The target is an unannotated protein from Actinomycetota.

Target sequence: MSTDEVYGSIESGSFTEESPLEPSSPYSATKTGADLLVQSYSRTFGLETVICRGSNNYGPYQYPEKLIPLMILNAIHGDPLPVYGDGQQVRNWLHVSDFCAGIGHVLAHGASGEVYNVGGPDECVNLEVVERIIALTGADKSLLTYVDDRPGHDRRYSLGSEKVKALGWEAKVRFEEGLAETVAWYQENAWWWEPIRSGDYREYYERQYGSSLG

Starting minibinder sequence: MTFSGKDLEILRTFLLEIFSEFDENVRVDVHTARAPDKEGELRNYLMIVISDKDGNAEVFIANIS

All structures and binding effects described here are computed predictions, not measurements.

## Variant 1: positions 22, 60 and 64

Does p.Phe22Tyr+p.Phe60Tyr+p.Ile64Val make a better binder? No, a worse one, the prediction says. In helix 1, binder Tyr22 rests on target Pro26 and Thr30, as phenylalanine does. In strand 3, Tyr60 keeps target Asp35, Val38 and Ile51 and adds Ala34. Neither side chain at loop position 64 holds a steady contact. These contacts do not explain the loss, and the starting design remains the baseline.

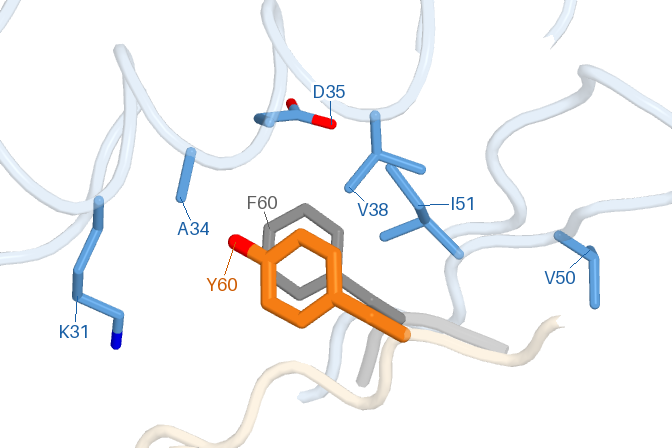
The p.Phe60Tyr change near target Ala34, Asp35, Val38 and Ile51, with the old side chain gray, the new one orange and target residues blue. In every panel, a dashed line is a polar contact in that particular model; the text counts only contacts that most of the models share.

## Variant 2: position 64

Does p.Ile64Val alone leave affinity intact? No, predicted affinity drops. The shorter side chain grazes target Leu47, and binder Gly55 gains a backbone hydrogen bond to target Asn57, neither of which explains a loss. Since valine is costly alone, the previous result cannot simply be blamed on the tyrosines. Ile64 stays.

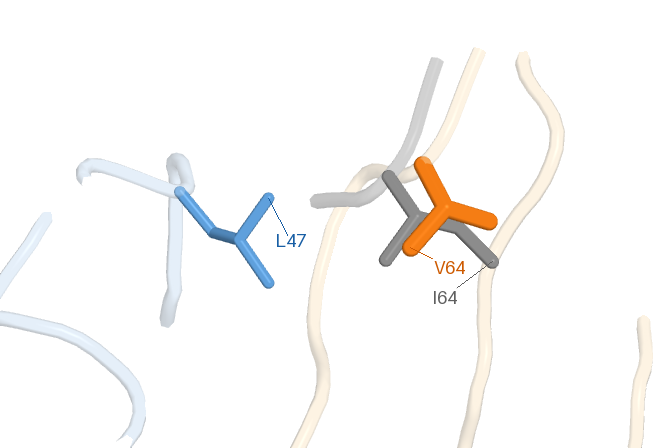
The p.Ile64Val change beside target Leu47.

## Variant 3: positions 22, 35 and 48

How does p.Phe22His+p.Ala35Pro+p.Ile48Glu compare with the baseline in affinity? It is predicted to fall far short. In the baseline, binder Phe22 lies against target Pro26 and Thr30, Ala35 brushes target Leu107, and Ile48 has no lasting contact. The variant cannot be placed reliably on the target. Proline in strand 1 or a charge in strand 2 might disturb the fold, but neither is isolated. All three changes are dropped.

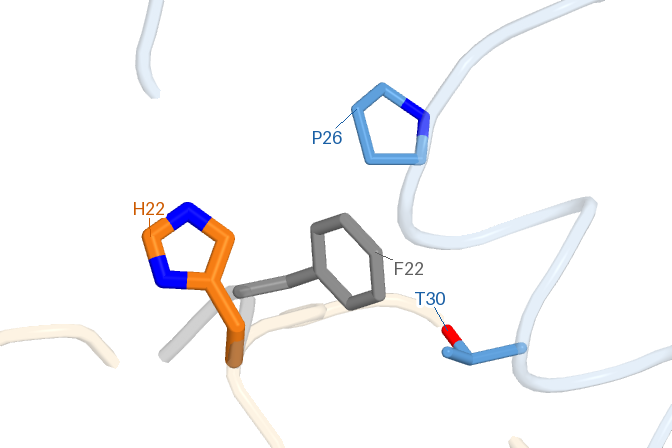
The p.Phe22His change, laid onto the earlier design's pose, with target Pro26 and Thr30.

## Variant 4: position 56

Does p.Asn56Arg improve recognition of the target? Yes, predicted recognition improves. In strand 3, binder Asn56 hydrogen-bonds to target Ser55. Arginine instead forms a salt bridge with target Asp154, lies against Tyr157 and hydrogen-bonds to the target's own Asn56. Its reach and charge probably outweigh having positive target Arg91 nearby. The backbone hydrogen bond to target Asn56 also passes from binder Gly55 to Asp54. This variant becomes the baseline.

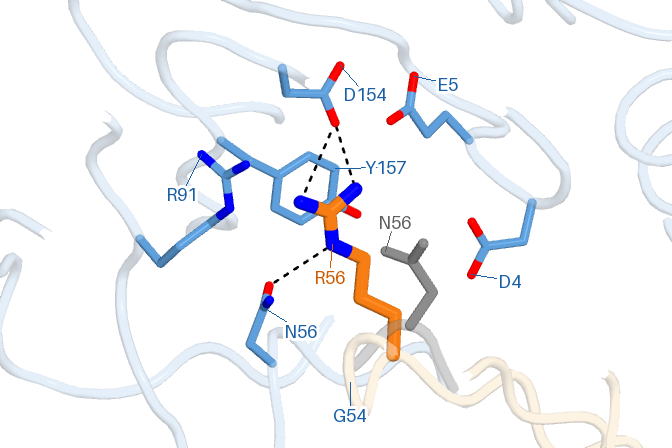
The p.Asn56Arg change among target Asn56, Arg91, Asp154 and Tyr157.

## Variant 5: position 22

Does p.Phe22Glu make the binder stick better? No, it makes modelled binding worse. Binder Phe22 covers target Pro26 and Tyr27 in this baseline, whereas glutamate meets Tyr27 and Thr30. A carboxylate with no salt-bridge partner may be a poor substitute for a ring here, despite new contacts at the binder's N-terminus. Phe22 stays.

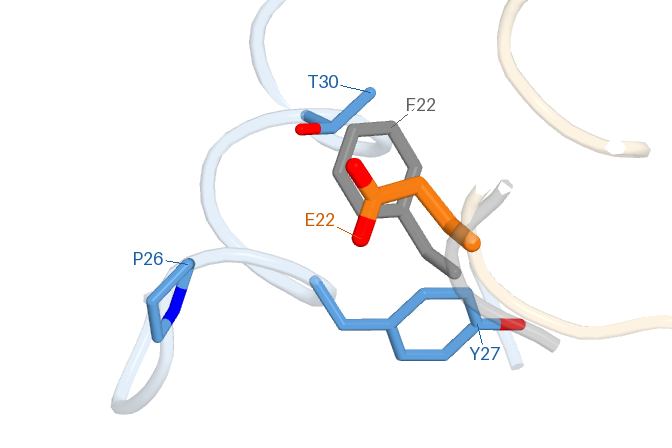
The p.Phe22Glu change with target Pro26, Tyr27 and Thr30.

## Variant 6: positions 19, 45 and 58

How does p.Phe19Leu+p.Tyr45Ile+p.Glu58Trp alter recognition? Predicted recognition worsens sharply. Binder Phe19 spans target Tyr27, Thr30 and Lys31, but leucine reaches only Thr30. Ile45 preserves the contact with target Leu107. Trp58 hydrogen-bonds to target Asp35 but gives up the salt bridge to Arg53, and binder Phe60 loses much of its packing. Lost aromatic cover and lost charge pairing may both contribute. The baseline stands.

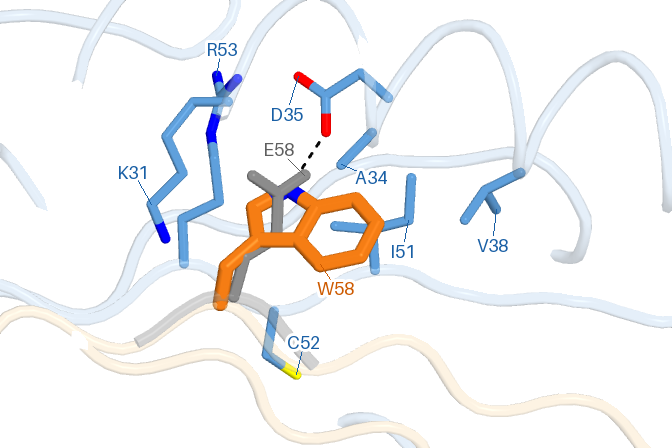
The p.Glu58Trp change among target Lys31, Asp35, Val38, Ile51 and Arg53.

## Variant 7: position 22

Does p.Phe22Val make a better binder? No, it is computed to be worse. Valine still touches target Pro26 and Tyr27, so nonpolar character alone seems insufficient. A small, branched side chain may cover less surface and suit the binder's helix less well. Phe22 is retained.

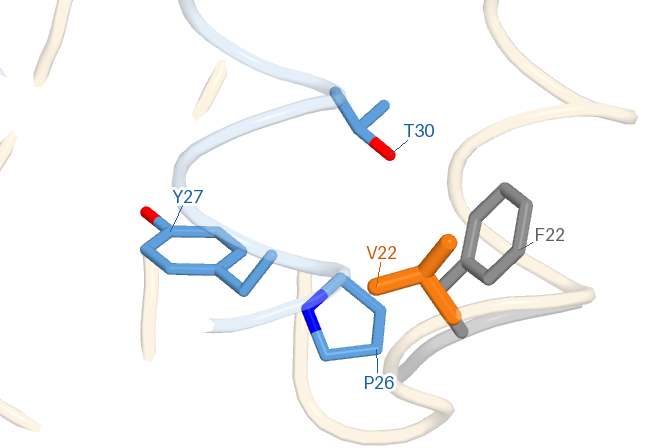
The p.Phe22Val change with target Pro26, Tyr27 and Thr30.

## Variant 8: positions 54, 57 and 60

Does p.Asp54Glu+p.Ala57Pro+p.Phe60His leave affinity where it is? No, predicted affinity actually increases. Binder loop residue Glu54 keeps aspartate's salt bridge to target Arg150 and adds one to Arg91, although acidic Glu5 and Asp154 are close. Pro57 retains the backbone bond to target Gly54 and the contact with Phe99, while also nestling against Gly54 and Asn57. His60 keeps target Asp35 and Ile51 but lets go of Ala34 and Val38.

Longer reach at 54 and a snugger fit at 57 are plausible causes, but credit cannot be divided. All three changes enter the baseline.

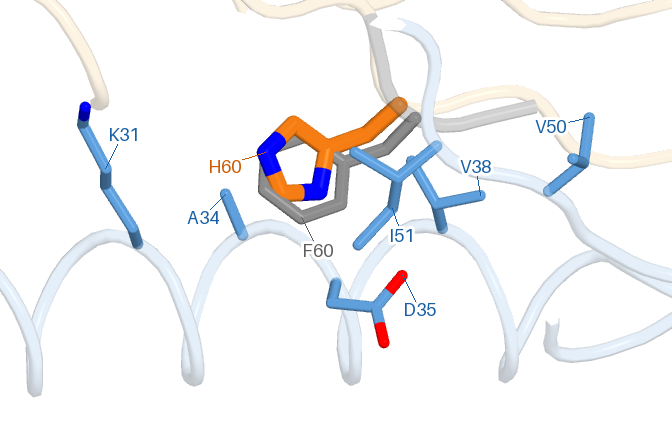
The p.Phe60His change near target Ala34, Asp35, Val38 and Ile51.

## Variant 9: positions 3, 54 and 56

Where does p.Phe3Asn+p.Glu54Ile+p.Arg56Lys stand against the baseline? Its predicted affinity falls far short. Binder Asn3 loses phenylalanine's contact with target Tyr41. Uncharged Ile54 cannot pair with target Arg91 or Arg150, and Lys56, though positive and still against Tyr157, no longer bridges to Asp154. The binder also shifts on the target. Losing these salt bridges is a likely contributor, and none of the changes is kept.

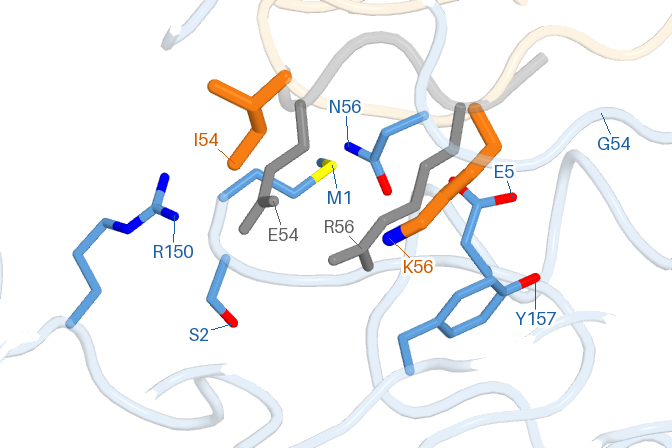
The p.Glu54Ile and p.Arg56Lys changes near target Glu5, Asn56, Arg150 and Tyr157.

## Variant 10: positions 19, 22 and 53

Does p.Phe19Tyr+p.Phe22Glu+p.Lys53Ser confer improved recognition? No, predicted recognition is about the same. Binder Tyr19 leaves target Tyr27 and Lys31 but hydrogen-bonds to the backbone of Thr30. Glu22 moves off target Pro26 and Tyr27 to Ala29. Ser53 removes a positive charge from beside target Arg150. Glu22 is unfavorable alone in an earlier baseline, so the accompanying changes or the newer background may compensate. The baseline is unchanged.

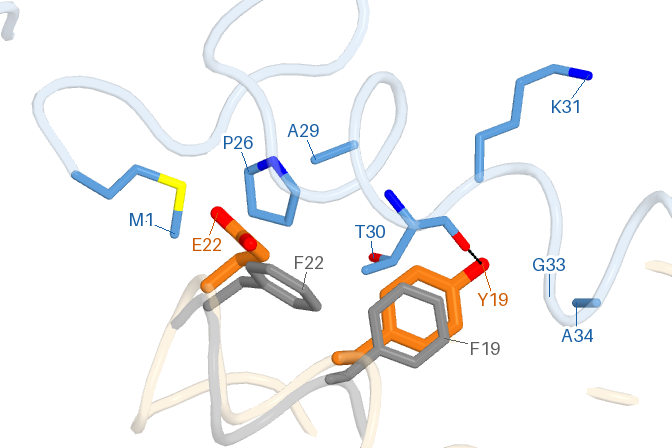
The p.Phe19Tyr and p.Phe22Glu changes near target Pro26, Ala29, Thr30 and Lys31.

## Variant 11: positions 3, 11 and 62

Does p.Phe3Ile+p.Leu11Asp+p.Ala62Lys help the binder stick? No, modelled binding becomes much worse. Binder Ile3 loses target Tyr41, and Asp11 loses leucine's light touch on Leu37 and Tyr41. Binder Ala62 fits against target Val38 and Ser42, whereas the long lysine meets Tyr41 and Thr49. The binder shifts, pulling Phe19 off target Tyr27 and Thr30. This largely nonpolar patch may tolerate charges poorly. The changes are discarded.

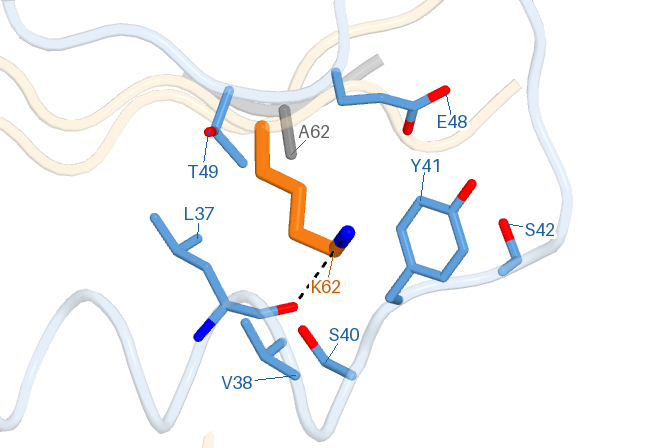
The p.Ala62Lys change among target Val38, Tyr41, Ser42 and Thr49.

## Variant 12: position 49

How does p.Val49Arg alter recognition? Predicted recognition is essentially unchanged. Neither side chain at this strand 2 position contacts the target steadily, which probably explains the tolerance, even though some packing shifts elsewhere. Val49 stays.

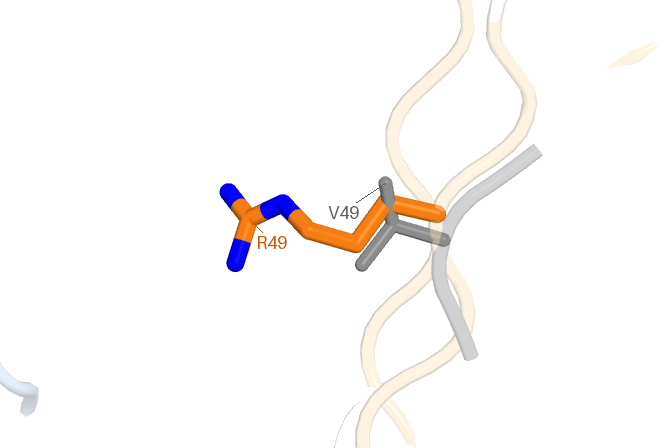
The p.Val49Arg change, with no target residue close enough to draw.

## Variant 13: position 53

Does p.Lys53Ser alone make a better binder? No, it is predicted to be no different. Binder Lys53 leans on target Arg150 despite their like charges, while serine only skims Lys66 and Arg150. Relief of repulsion may balance the lost packing. Lys53 stays.

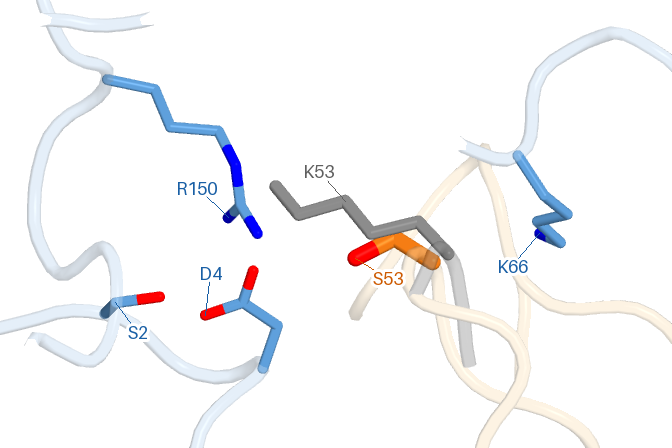
The p.Lys53Ser change near target Lys66 and Arg150.

## Variant 14: position 52

Does p.Asp52Trp leave affinity intact? No, computed affinity drops. Binder Asp52, in strand 2, sits against the similarly charged target Asp4. Tryptophan removes that pairing but makes only glancing contact with target Thr30 and Lys66, while binder Phe19 loses target Tyr27 and Lys31. The bulky ring may unsettle neighboring packing. Asp52 is retained.

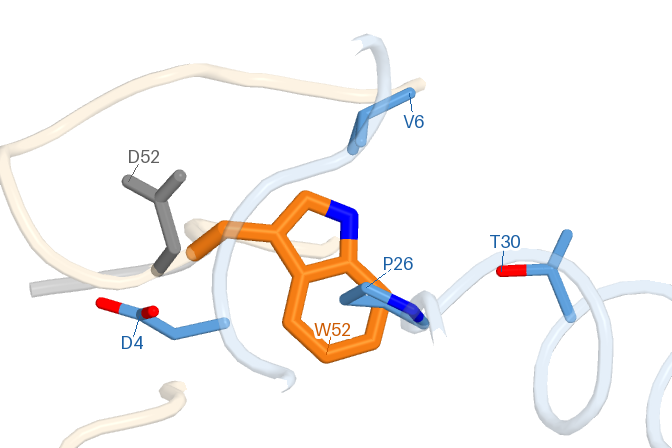
The p.Asp52Trp change near target Asp4, Val6, Pro26 and Thr30.

## Variant 15: positions 15, 55 and 58

How does p.Leu15Ile+p.Gly55Ser+p.Glu58Trp compare with the baseline? It falls short in predicted affinity. Binder Ile15 loses leucine's contact with target Leu37. Ser55 keeps the backbone bond to target Asn57 and adds packing there. Trp58 again hydrogen-bonds to target Asp35, but sacrifices glutamate's salt bridges to Lys31 and Arg53. Both variants containing Trp58 fare worse, suggesting that this charge pairing matters, although neither isolates it. The baseline stands.

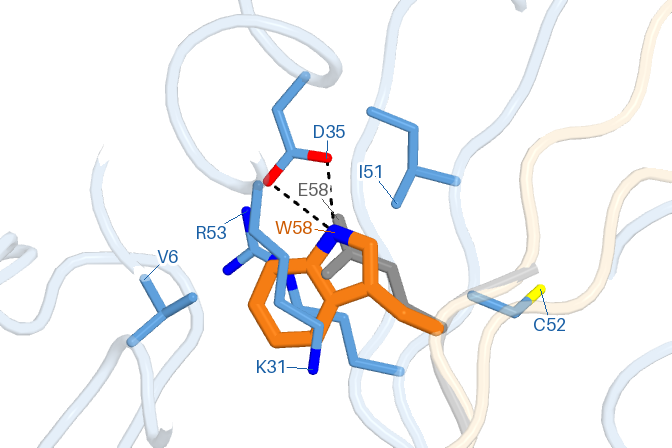
The p.Glu58Trp change among target Val6, Lys31, Asp35 and Arg53.

## What the predictions favor

The best design is variant 8, carrying p.Asp54Glu+p.Asn56Arg+p.Ala57Pro+p.Phe60His. It has a confidently modelled interface and is predicted to bind far better than the starting design.

Final sequence: MTFSGKDLEILRTFLLEIFSEFDENVRVDVHTARAPDKEGELRNYLMIVISDKEGRPEVHIANIS

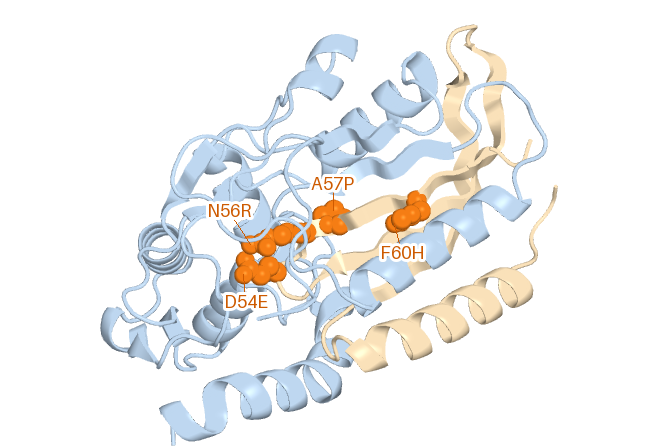
The final complex, with the target pale blue, the binder pale orange and side chains that differ from the start as orange spheres.

The predictions favor a binder whose strand 3 pairs with the target's backbone, through binder Pro57, Val59, Ile61 and Asn63 opposite target Gly54, Cys52, Val50 and Glu48. Nonpolar side chains at 57, 59 and 61 cover target Phe99 and Leu107, with histidine accepted at 60.

Long, complementary charged side chains are favored around this strand. Binder Arg56, facing target Asp154 and Tyr157, is the one gain traced to a single change. Glu54 pairs with target Arg91 and Arg150, and Glu58 with Lys31 and Arg53. Aromatic rings at binder positions 19 and 22 suit the target surface from Pro26 to Lys31, while Phe3, Leu15 and Ile64 cover target Leu37 and Tyr41. Binder positions 49 and 53 tolerate the substitutions tried.

The predictions argue against valine at binder position 22 or 64, glutamate alone at 22, and tryptophan at 52. Less certainly, because the evidence comes from combined changes, they discourage giving up the salt bridges at 54, 56 and 58, putting proline at 35, or adding charge at 11, 48 or 62.